The binder covers one face of a β-sheet, together with the loops along its rim, on a DUF3168 domain-containing protein from Bacillales. It is an 84-residue helical minibinder. All structures and outcomes here are computational predictions, with no experimental check behind them.

Target: MINLKPLVVSALESNQALISLLGGPRIYFMVAPDAEEFPRITYYELNNTDEDYADDDPFSSRVSFQISIWTKDPAQISPIALEVDQTMAESGFYRTFTTDLYEDDTKVFHKPMRYSIIKEVVS

Starting design: MSFIEKLKELLEEILKEQKKRLEEEGYYIDFEEDIEYLLKMLDSAKSPKSAIKFIKSVIIFLLPKKERKKYRKKLKKLIEEEEQ

At the start, binder L38, V58 and L62 gather around target M30 and V31. The loop after helix 1 makes backbone hydrogen bonds to the target strand carrying N47 and N48, and salt bridges reach target residues including K5, E103 and R114.

## Trial 1: position 25

With E to H at position 25, predicted affinity falls. On helix 1, E25 forms a salt bridge with target R114, whereas the histidine variant cannot be placed reliably. Losing the negative charge is the likely cause, and E25 stays.

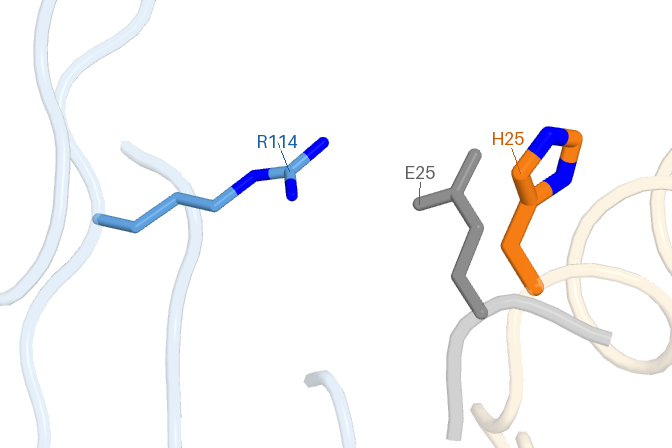
E to H at position 25 beside target R114, with the old side chain gray, the new one orange and target residues blue. Only one of the repeated predictions is pictured each time, with dashes for its possible hydrogen bonds; the text goes by what most predictions agree on, which may be fewer bonds.

## Trial 2: position 18

Q to F at position 18 puts predicted binding above the starting design. The glutamine, also on helix 1, only grazes target Y44; phenylalanine packs against both Y44 and M30, which plausibly suit a nonpolar ring. Binder F31 also gains contact with target M30, though binder E33 loses its salt bridge to target K5. F18 is carried forward.

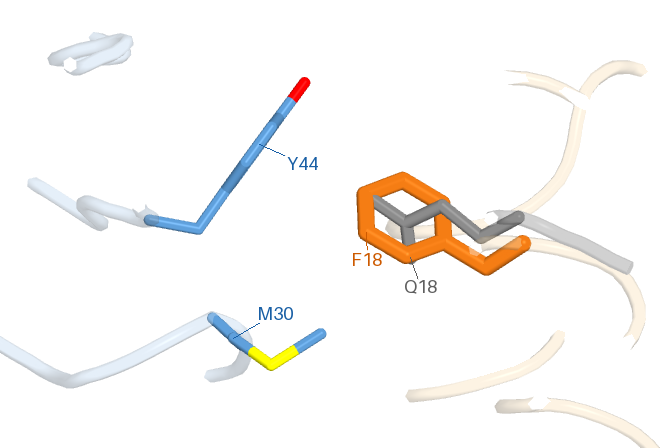
Q to F at position 18, with target M30 and Y44.

## Trial 3: position 29

My read on I to V at position 29 is a probable gain in modelled affinity. Either side chain rests against target L46 from the binder's loop, and the other changes are lost contacts, so the interface does not explain the gain. V29 is kept.

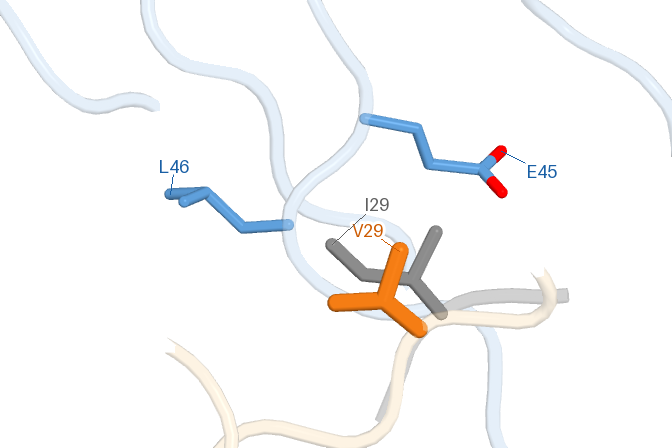
I to V at position 29, with target E45 and L46.

## Trial 4: position 22

The computed binding call for L to Y at position 22 is a loss. Leucine, on helix 1, touches target Y44, while tyrosine meets L46 instead. Binder Y28 also loses its backbone hydrogen bond to target N47, suggesting that the bulkier residue disturbs the adjoining loop. L22 stays.

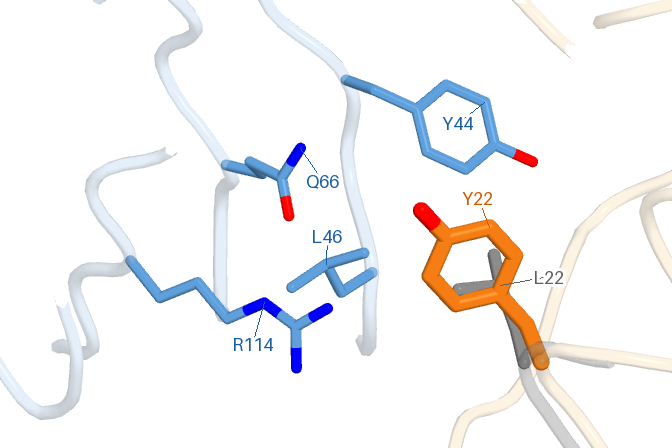
L to Y at position 22, with target Y44, L46, Q66 and R114.

## Trial 5: position 18

In the modelled complex, F to Q at position 18 binds far less favorably than the best design so far. Glutamine hydrogen-bonds to target Y44, but that apparently cannot replace the ring's packing against M30 and Y44. F18 is retained.

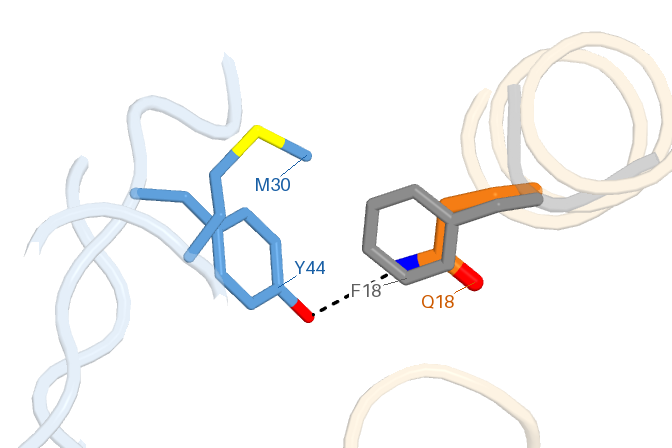
F to Q at position 18, with target M30 and Y44.

## Trial 6: position 18

With F to A at position 18, expected affinity drops sharply. No dependable binding arrangement emerges, but a methyl group is presumably too small to span target M30 and Y44 as the ring does. The mutation is discarded.

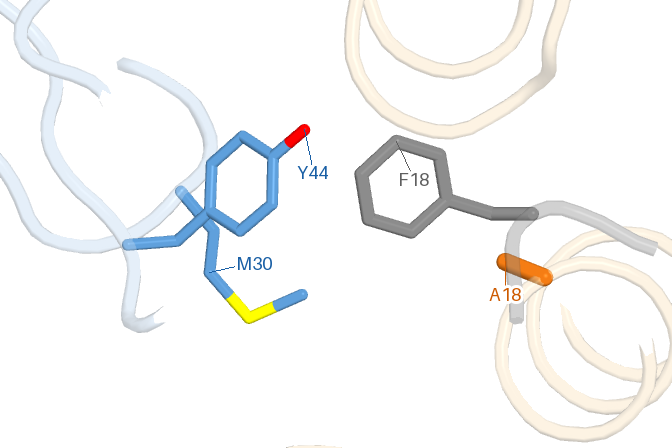
F to A at position 18, with target M30 and Y44.

## Trial 7: positions 18 and 30

F to I at position 18 with D to E at position 30 sends predicted binding far below the best design so far. Isoleucine loses steady contact with target M30 and Y44, while the longer acid in the loop goes from brushing target M1 to packing against it. I suspect hydrophobicity alone is insufficient at 18, although the two effects are not separated. Neither mutation is kept.

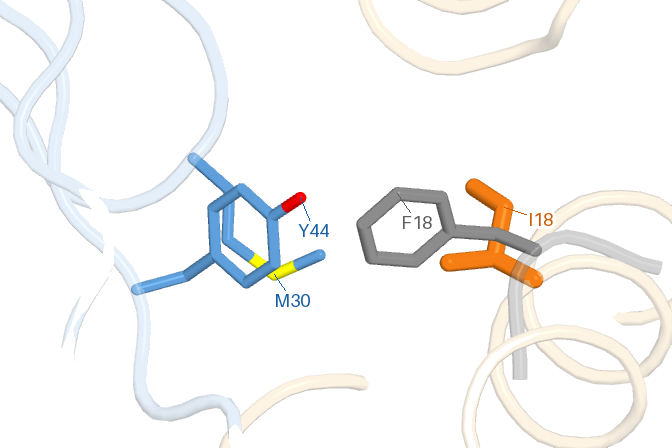
F to I at position 18, with target M30 and Y44.

## Trial 8: position 53

I read K to Y at position 53 as a likely loss in computed affinity. The lysine, on helix 3, has no steady partner here; tyrosine lies against target A35 and hydrogen-bonds to target E36. These added contacts leave the loss unexplained, and K53 stays.

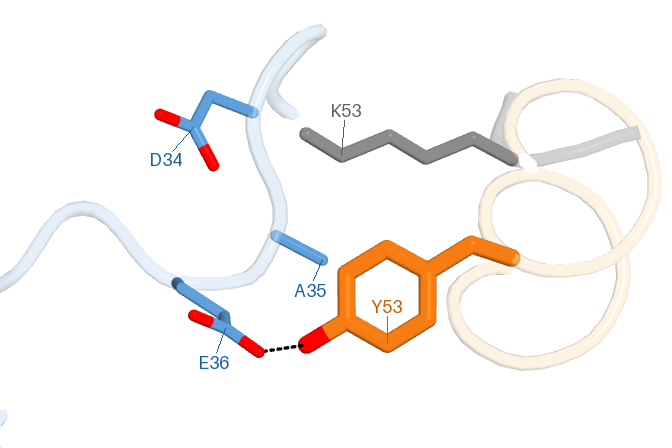
K to Y at position 53, with target D34, A35 and E36.

## Trial 9: position 58

For V to A at position 58, the binding prediction is a gain. Both residues touch target V31. With alanine, binder F61 reaches target R40, and binder Y27 trades target N47 for R114. The smaller side chain may let helix 3 settle more comfortably. A58 goes forward.

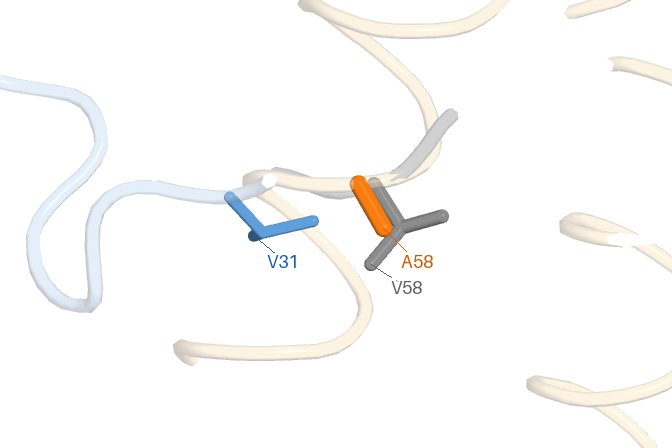
V to A at position 58, with target V31.

## Trial 10: positions 18 and 31

Modelled with the target, the variant with F to Y at position 18 and F to I at position 31 binds much less favorably. Tyrosine preserves the packing against target M30 and Y44, but position 31, on helix 2, loses its hold on M30. That loss, the cost of burying a hydroxyl, or both could be responsible. Both phenylalanines stay.

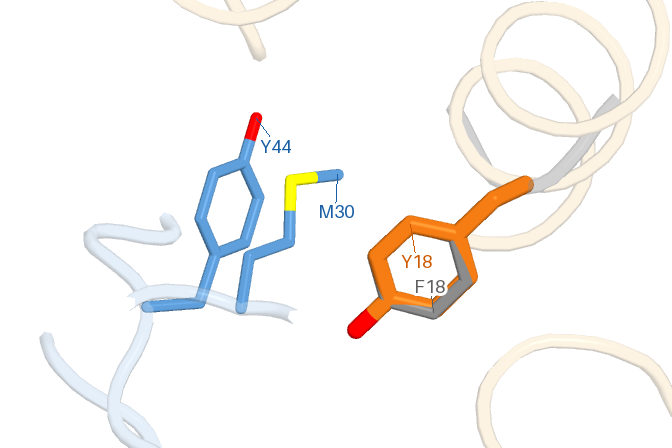
F to Y at position 18, with target M30 and Y44.

## Trial 11: positions 28 and 57

With Y to F at position 28 and S to D at position 57, predicted affinity holds about steady. Binder F28 keeps the backbone bond to target N47 and the contact with T49. On helix 3, D57 retains serine's bond to the target A32 backbone and adds packing and a salt bridge to target R40. Stripping water from the carboxylate may offset those additions. Neither mutation is adopted.

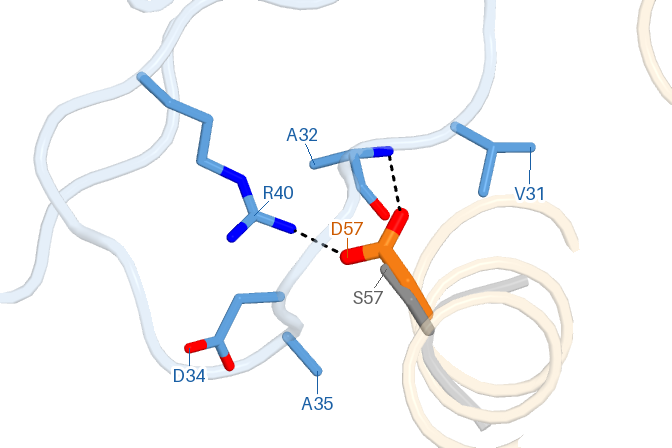
S to D at position 57, with target V31, A32, D34, A35 and R40.

## Trial 12: positions 22 and 57

L to R at position 22 with S to L at position 57 takes computed binding steeply down. The variant has no trustworthy placement. Arginine would put a charge where binder L22 meets target Y44 and L46, and leucine lacks the hydroxyl that could bond to the target A32 backbone. Either might hurt, and both are dropped.

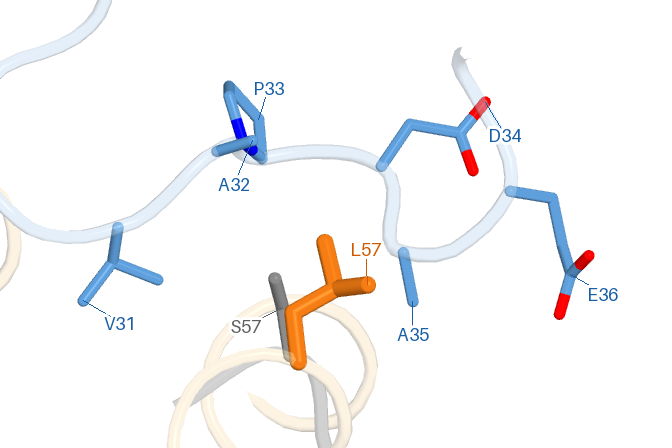
S to L at position 57, laid onto the earlier design's pose, with target V31, A32, P33, D34, A35 and E36.

## Trial 13: positions 60 and 61

My reading of I to Q at position 60 with F to S at position 61 is a probable rise in predicted affinity. On helix 3, I60 hardly reaches target T106, whereas Q60 hydrogen-bonds to target R40 and E103 and lies against W70. Serine makes only glancing contacts, giving up the ring's packing against target A35, F38, R40, W70 and V108. This partly charged patch may prefer polar partners, but the credit belongs to the pair. Both are kept.

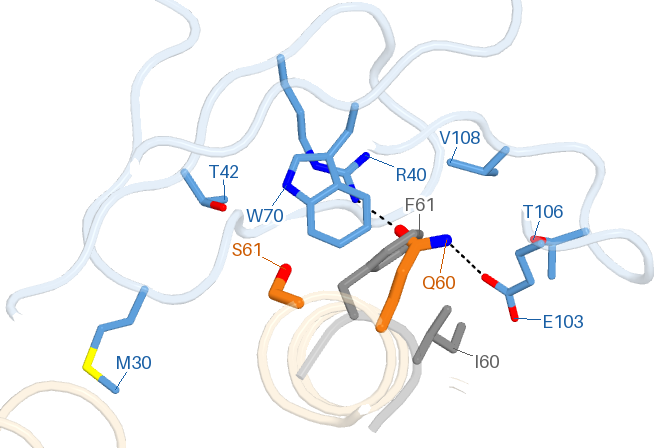
I to Q at position 60 and F to S at position 61, with target M30, R40, T42, W70, E103, T106 and V108.

## Trial 14: positions 27 and 41

The call for Y to K at position 27 with M to R at position 41 is essentially no change in predicted binding. Lysine keeps the contact with target N47 but loses tyrosine's packing against L46 and hydrogen bond to R114. On helix 2, R41 bonds to the target V31 backbone, where methionine has no steady contact. The effects may cancel, and neither mutation goes forward.

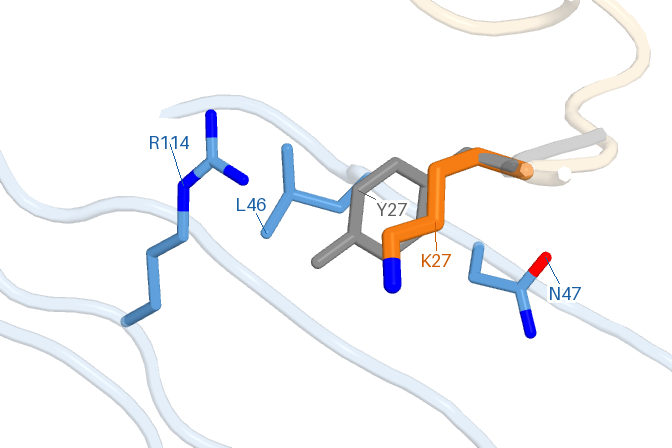
Y to K at position 27, with target L46, N47 and R114.

## Trial 15: positions 27 and 28

In the computed complex, Y to K at position 27 with Y to N at position 28 binds more favorably than the best design so far. Binder K27 still packs against target L46 and N47, though a nearby like charge replaces the hydrogen bond to R114. Binder N28 keeps tyrosine's contacts and adds a backbone-to-backbone bond with target N48. Better pairing of loop and strand may outweigh the repulsion. Both mutations are kept.

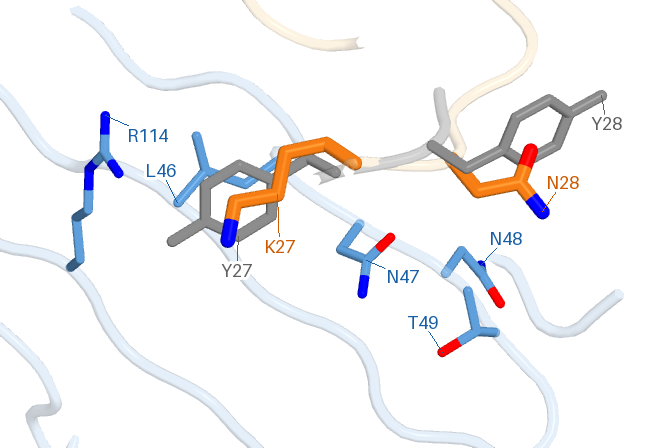
Y to K at position 27 and Y to N at position 28, with target L46, N47, N48, T49 and R114.

## Trial 16: position 54

With F to P at position 54, expected affinity falls. The contact moves from target V31 to P33, and binder Q60 leaves target W70. Proline may distort helix 3, a cost that new salt bridges to target D105 apparently do not repay. F54 stays.

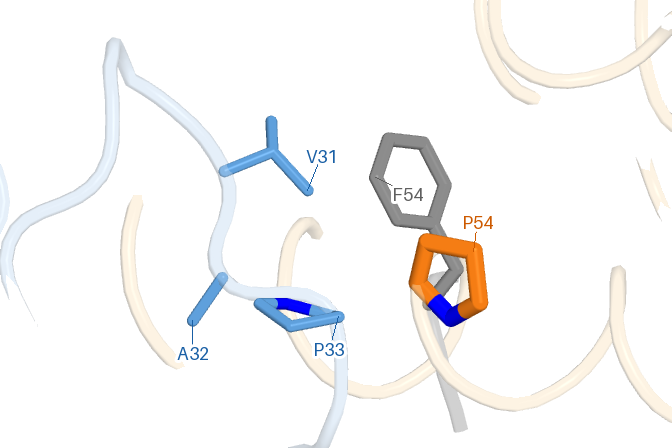
F to P at position 54, with target V31, A32 and P33.

## What this target wants

The best design overall comes from trial 15 and is predicted to bind far better than the start, with a confidently modelled interface. Its new residues are F18, K27, N28, V29, A58, Q60 and S61.

Final design: MSFIEKLKELLEEILKEFKKRLEEEGKNVDFEEDIEYLLKMLDSAKSPKSAIKFIKSAIQSLLPKKERKKYRKKLKKLIEEEEQ

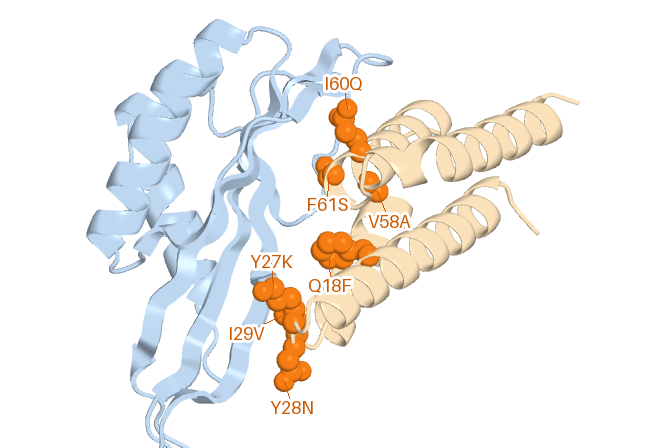
The final complex, with the target pale blue, the binder pale orange and side chains that differ from the start as orange spheres.

The predictions favor a nonpolar center: phenylalanine at binder position 18 against target M30 and Y44, with binder L38, F54, L62 and a small A58 around target V31. Along the target strand, they favor binder V29 and the K27 and N28 pair, with backbone bonds to target N47 and N48.

Around that center they favor polar partners: an acid at binder position 25 for target R114, a hydrogen-bonding residue at 57 for the target A32 backbone, and binder Q60, together with S61, for target R40 and E103.

They disfavor glutamine or alanine at binder position 18, histidine at 25, tyrosine at 22 or 53, and proline at 54. Isoleucine or tyrosine at 18, arginine at 22, glutamate at 30, isoleucine at 31 and leucine at 57 fare poorly too, but only paired mutations test them. Extra contacts alone do not guarantee better predicted binding.